Student: The target is an AlpA family transcriptional regulator from Nitrosomonas.

Target sequence: MTIDISSTGFSREKVILQIIPISHSTLWNHVKNGKFPKPIKLSENVTAWRNADILEWMDKKVGGAQ

Starting binder: DKLEEIIKRAAEKIVEKMKKNGFKLLSYKIKKVEFEDDDGEVYAYLVKLEFVSKDGKKRLKAIIWVAKDKKGGYRVILISNGEDEPKFSKILNQ

Here is the predicted structure of the unmutated complex.
């Protein structure tokens, strides 16, 4: 399966959980503890992550940094 | 490790396709990533691939992510940065 992530785009939680094999509660715990990028509000009812932040986080994981 | 075998096979296929499309492999990095989840530890394998065109003018990057599906299968996800145009996925579909 291919997920194209433009660095100028955004991804919502559902996409994040498709990639990372963790629970919703674990994802948000990682956000609170600084282990995953913080999301932004695109609107009052829409929260998403900048794709650039997701890609940078993945680069750090592959590079051995937490 | 079955996930490691799966991601290595997926990466090999991608590298072969990219070479046929005029790209040279610059970097291949593989990492096991572990997470603490509510029911114990879970993990995934990541591979970062970097390519350059034969004329040196284009660079493409992709990350392959392999993890166990919660239903017992495996998910293999290719993640590409669209800002490295041409689109990585478009090359792979040729």
């Amino acid at each position: 399966m291919t997920i194209d992530i433009s660095s100028t785009g955004f991804s919502r939680e559902k996409v994040i959980l498709q990639i990372i094999p963790i629970s919703h509660s674990t994802l948000w715990n990682h956000v609170k503890n600084g282990k995953f990028p913080k999301p932004i509000k695109l609107s009052e009812n829409v929260t998403a992550w900048r794709n650039a932040d997701i890609l940078e986080w993945m680069d750090k994981k592959v590079g051995g940094a937490q | 490790d079955k996930l490691e075998e799966i991601i290595k096979r997926a990466a090999e296929k991608i590298v072969e396709k990219m070479k046929k499309n005029g790209f040279k492999l610059l970097s291949y990095k593989i990492k096991k990533v572990e997470f603490e989840d509510d029911d114990g530890e879970v993990y995934a394998y990541l591979v970062k691939l970097e390519f350059v065109s034969k004329d040196g003018k284009k660079r493409l990057k992709a990350i392959i992510w392999v993890a166990k599906d919660k239903k017992g299968g495996y998910r293999v996800i290719l993640i590409s940065n669209g800002e490295d145009e041409p689109k990585f996925s478009k090359i792979l579909n040729q």

Tutor: All structures and effects here are computed predictions, and none has been confirmed by experiment.

Student: What happens with A67F and K70S in the binder?

Tutor: The pair is predicted to impair binding. Phe67 reaches target Ile19 as well as Pro21, but binder Trp65 loses side-chain contact with target Ile19 and Ile20, so the new ring may crowd it. Ser70 also gives up a faint loop contact, and either change could be responsible.

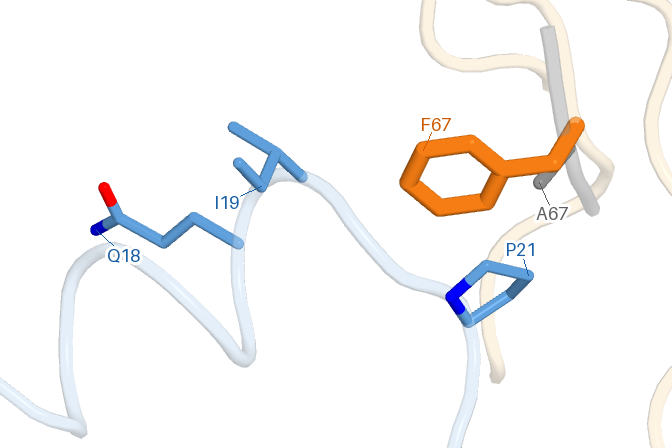
A67F beside target Gln18, Ile19 and Pro21, with the old side chain gray, the new one orange and target residues blue. Dashes in these pictures mark polar contacts in a single prediction; the description keeps to bonds found in a majority of the models.

Student: And L46V?

Tutor: It is predicted to boost binding, and becomes the parent sequence. Both residues touch target Val62 from the second strand. The shorter valine may let the sheet settle differently: binder Lys61 gains a salt bridge to target Asp59 and binder Ile63 meets target Leu55, although some other contacts fade.

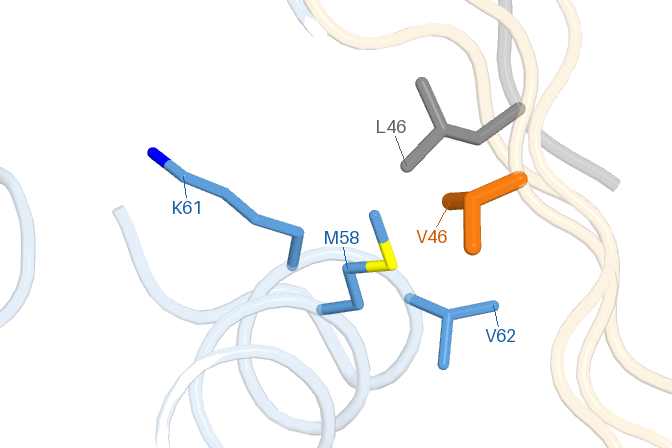
L46V with target Met58, Lys61 and Val62.

Student: What about L78I?

Tutor: That is predicted to be damaging. This fourth-strand position keeps its backbone hydrogen bonds to target Ile3 and Ile5, but isoleucine loses leucine's contact with target Thr2. Branching nearer the backbone probably suits that spot less well.

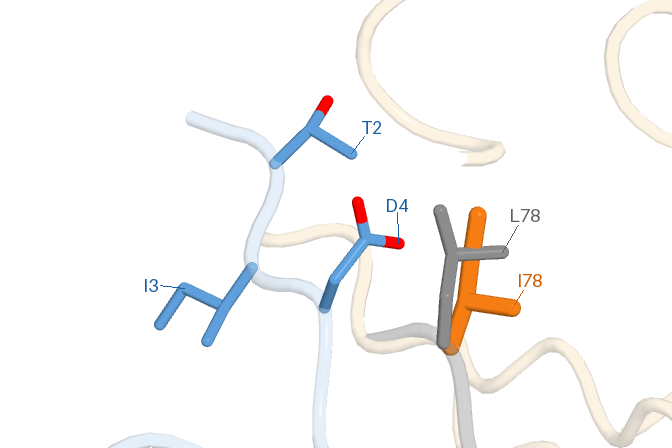
L78I with target Thr2, Ile3 and Asp4.

Student: How do A67G and S80G fare?

Tutor: They are predicted to diminish binding sharply. Gly67 no longer rests against target Pro21, and Gly80 loses the backbone hydrogen bonds to target Ser7. Glycine's flexibility may loosen both strands, though the effects can't be separated.

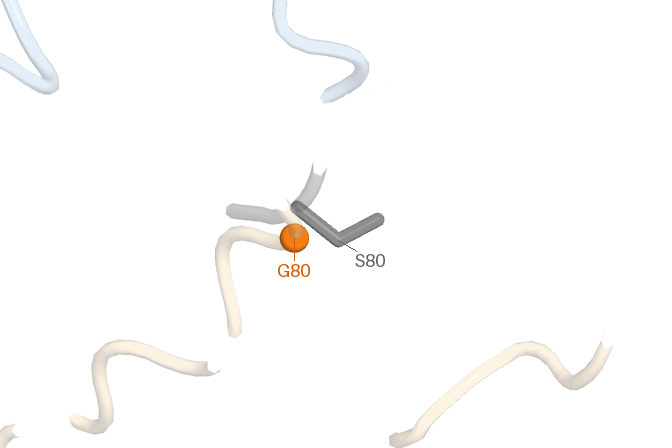
S80G, with no target residue near enough to draw.

Student: Suppose we make R75N and G82P.

Tutor: Together they are predicted to improve binding, giving a new parent sequence. Arg75 lay against target Gln18, whereas Asn75 hydrogen-bonds to its backbone and touches target Ile3. Gly82 only grazed the target, while Pro82 nestles against target Ser7 and Thr8, perhaps stiffening the binder's loop. Either could account for the gain.

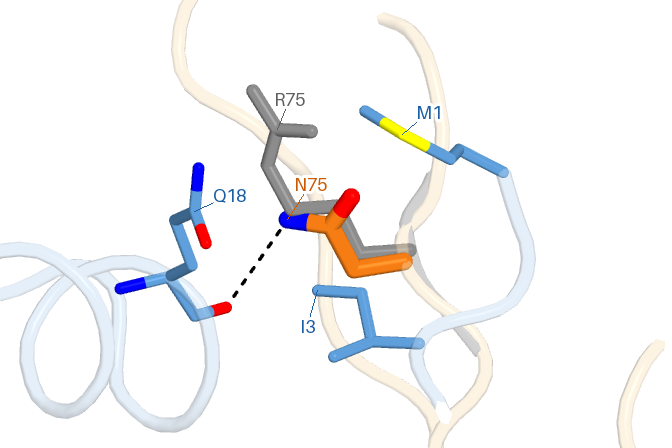
R75N with target Met1, Ile3 and Gln18.

Student: What do A67V and E85G do?

Tutor: This step is predicted to be advantageous, and both changes join the parent sequence. Valine offers target Pro21 more nonpolar surface than alanine, and binder Lys70 now touches that proline too. Gly85 gives up glutamate's hydrogen bonds to target Ser6 and Ser7, so the pair comes out ahead even without them.

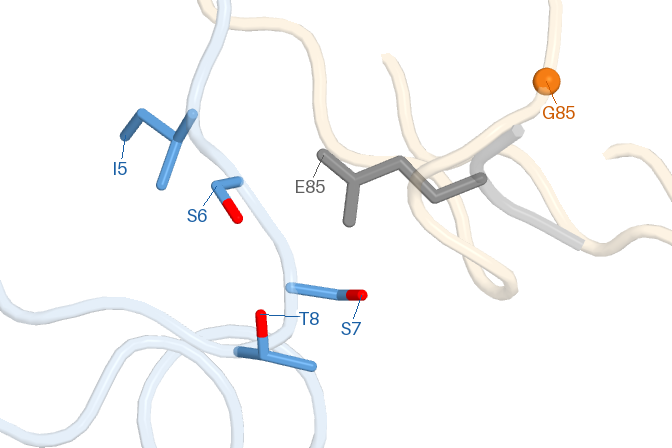
E85G with target Ile5, Ser6, Ser7 and Thr8.

Student: What if glutamate returns, with S80A and G85E?

Tutor: The combination is predicted to impair binding. Ala80 keeps the backbone bond to target Ser7 and Glu85 recovers its hydrogen bonds, but binder Glu83 loses its bond to target Ser6. The glutamates may compete, or the Ser80 hydroxyl may be missed.

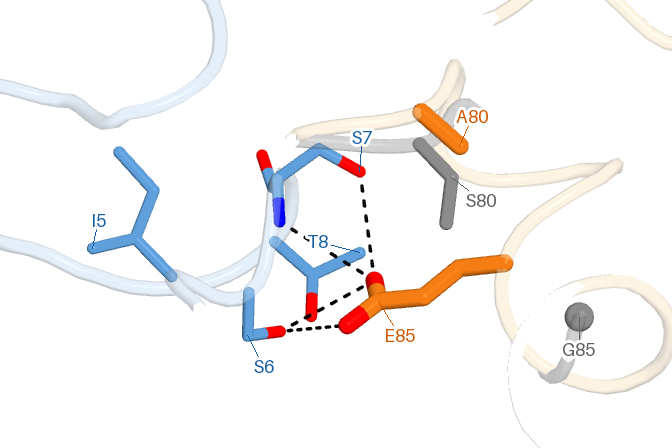
S80A and G85E with target Ile5, Ser6, Ser7 and Thr8.

Student: And I79M?

Tutor: It is predicted to be tolerated, with no clear difference, so Ile79 stays. Methionine still touches target Ile5 and Leu55, trading Ser7 and Met58 for Asn51. This largely hydrophobic patch seems to accept either shape.

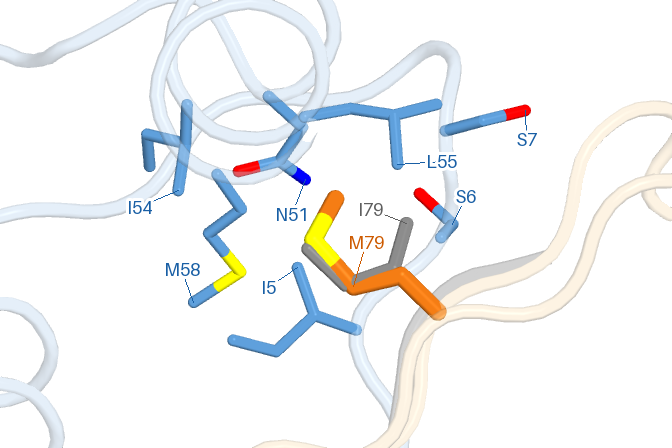
I79M with target residues including Ile5, Asn51, Leu55 and Met58.

Student: What does V67A do alone?

Tutor: It is predicted to diminish binding. Alanine still reaches target Pro21 but presumably covers it less fully, and binder Val76 and Leu78 lose contact with target Thr2. This isolated reversal shows that the model prefers valine here.

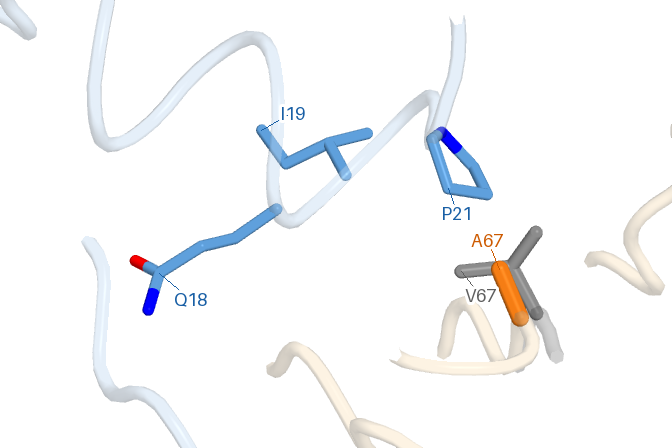
V67A with target Gln18, Ile19 and Pro21.

Student: How about K87L?

Tutor: That change is predicted to be damaging. Lys87, in a loop, only brushes target Asp4, and leucine makes no lasting contact. Losing a positive charge near the aspartate may matter, and binder Leu78 also slips away from target Thr2 and Asp4.

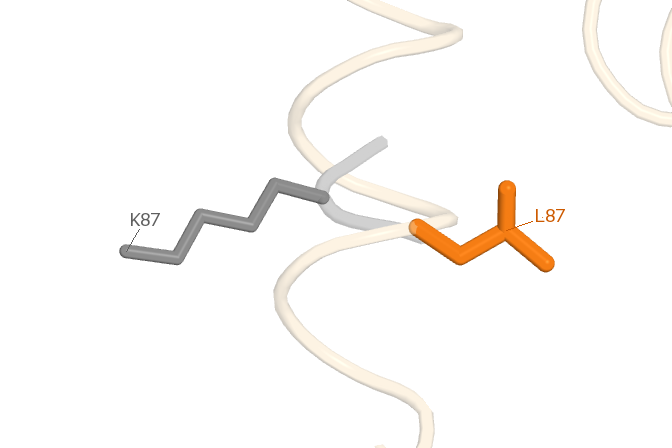
K87L, with the old binder overlaid on the new pose and no target residue near enough to draw.

Student: And V67A combined with I79M?

Tutor: This step is predicted to impair binding. Met79 spreads across target Ile5, Asn51, Ile54, Leu55 and Met58, while Ala67 still meets target Pro21. Given the single changes, losing valine is the likelier cause, and methionine's wider reach doesn't compensate.

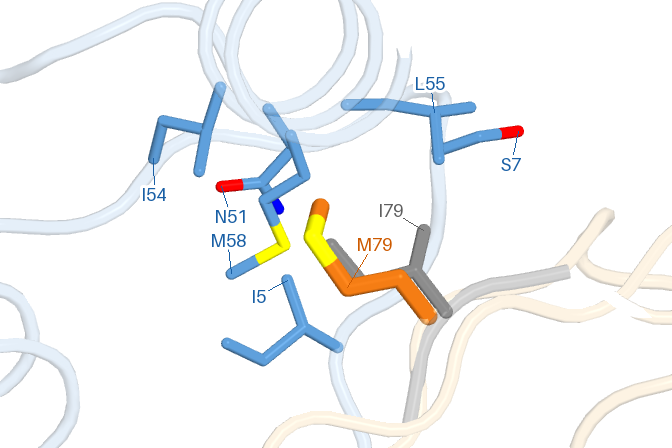
I79M with target residues including Ile5, Ile54, Leu55 and Met58.

Student: What comes of Y74F and S89N?

Tutor: They are predicted to diminish binding. Phe74 preserves the backbone bond to target Met1. Ser89, in the binder's second helix, hydrogen-bonded to target Asp4, whereas Asn89 merely touches it. That loss is a plausible cause, though removing tyrosine's hydroxyl could contribute.

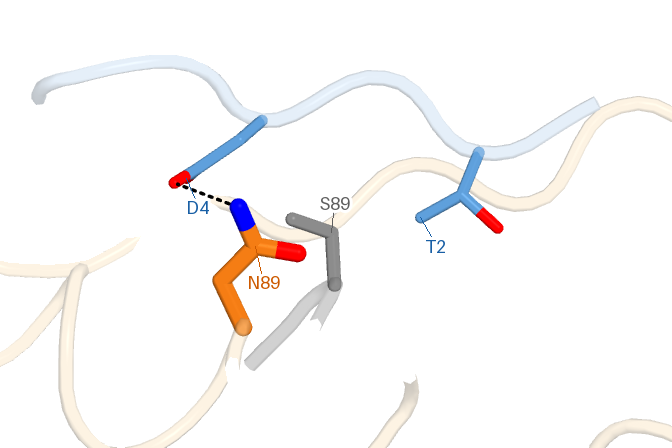
S89N with target Thr2 and Asp4.

Student: What about W65L and S89A?

Tutor: The pair is predicted to be severely damaging. Trp65, on the third strand, hydrogen-bonds to the backbone of target Ile19 and lies against Ile19, Trp57 and Met58. Leucine has no ring NH to donate and falls short of target Trp57. Ala89 also loses the hydrogen bonds to target Asp4, so the blame may be shared.

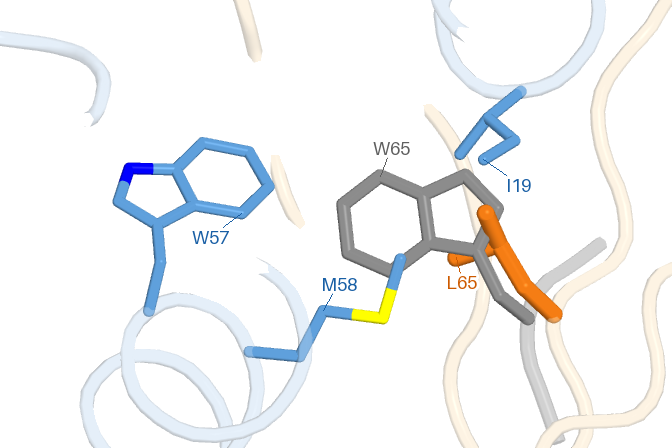
W65L with target Ile19, Trp57 and Met58.

Student: And Y74W?

Tutor: It is predicted to impair binding greatly. The backbone bond to target Met1 survives, and binder Glu83 loses its bond to target Ser6. The contacts don't explain so large a drop; the bulkier ring might disturb the binder itself.

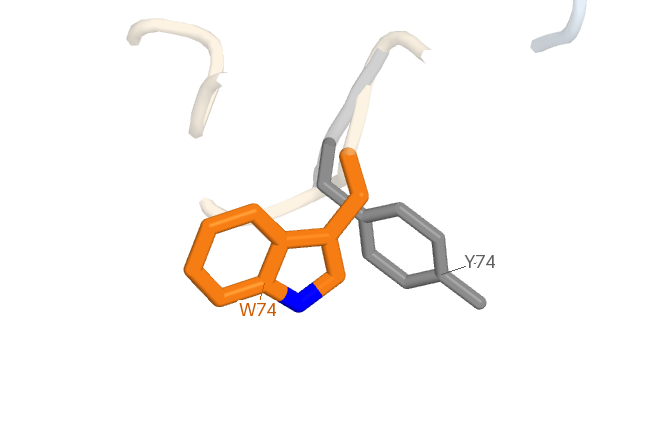
Y74W, with no target residue near enough to draw.

Student: How do I30M and N75E turn out?

Tutor: They are predicted to diminish binding substantially. Glu75 touches target Met1 but loses asparagine's bond to the backbone of target Gln18, probably because a carboxylate cannot donate to a carbonyl. Met30 drops a faint contact with target Val62, and the salt bridge from binder Lys61 to target Asp59 disappears. Neither change is isolated.

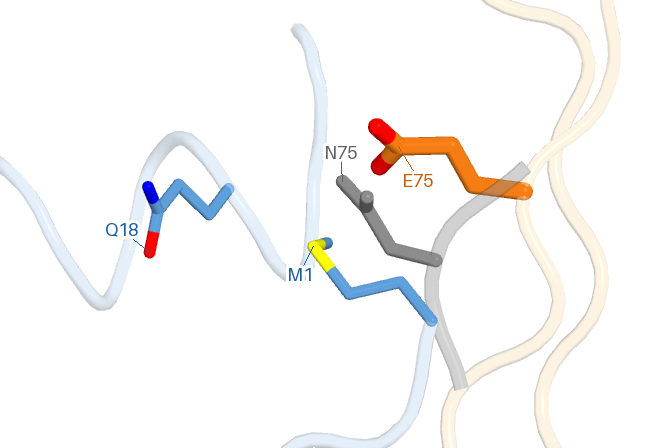
N75E with target Met1 and Gln18.

Student: What happens with V42P and D69N?

Tutor: This step is predicted to be highly damaging. Val42 sits against target Pro21 and Ile22, which proline scarcely reaches, and proline may also distort the second strand. Position 69 has no lasting target contact either way, so V42P is the stronger suspect, though untested alone.

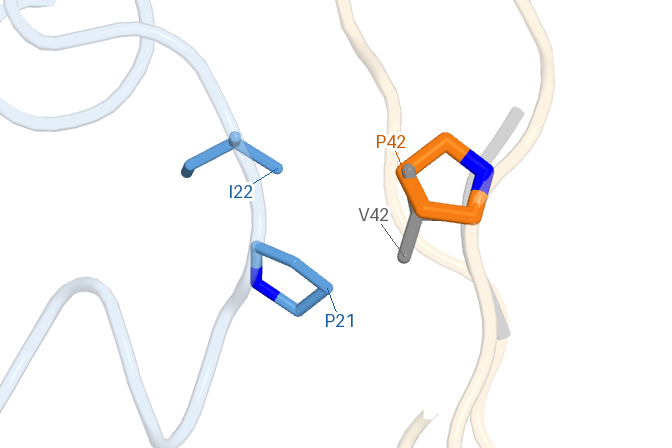
V42P with target Pro21 and Ile22.

Student: Which design is best overall?

Tutor: The parent sequence carrying L46V, A67V, R75N, G82P and E85G. It is predicted to bind far better than the starting design, with a confidently modelled interface.

Final sequence: DKLEEIIKRAAEKIVEKMKKNGFKLLSYKIKKVEFEDDDGEVYAYVVKLEFVSKDGKKRLKAIIWVVKDKKGGYNVILISNPEDGPKFSKILNQ

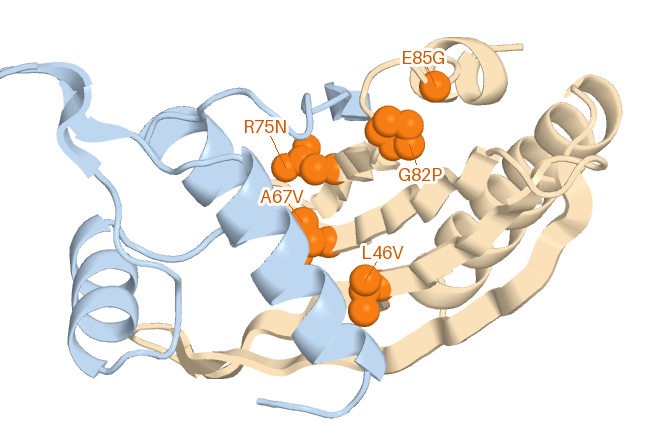
The final complex, with the target pale blue, the binder pale orange and side chains that differ from the start as orange spheres.

Student: So what does this target want from a binder?

Tutor: The predictions favor a strand, binder residues 74 to 80, that pairs backbone to backbone with the target's N-terminal stretch, with Leu78 against target Thr2. They favor hydrophobic side chains of fitting size: valine at 42 and 67 around target Pro21, valine at 46 against target Val62, isoleucine or methionine at 79 near target Ile5 and Leu55, and Trp65 beside target Ile19 and Trp57.

Around these, the best model has polar partners: Asn75 for the backbone of target Gln18, Ser89 for target Asp4, and binder Lys48 and Lys61 for target Asp59.

The predictions argue against Ile78, Ala67, Leu87 and especially Trp74. Less certainly, since these came in pairs, they discourage glycine or proline in the contacting strands, phenylalanine at 67, glutamate at 75, and replacing Trp65 or Ser89.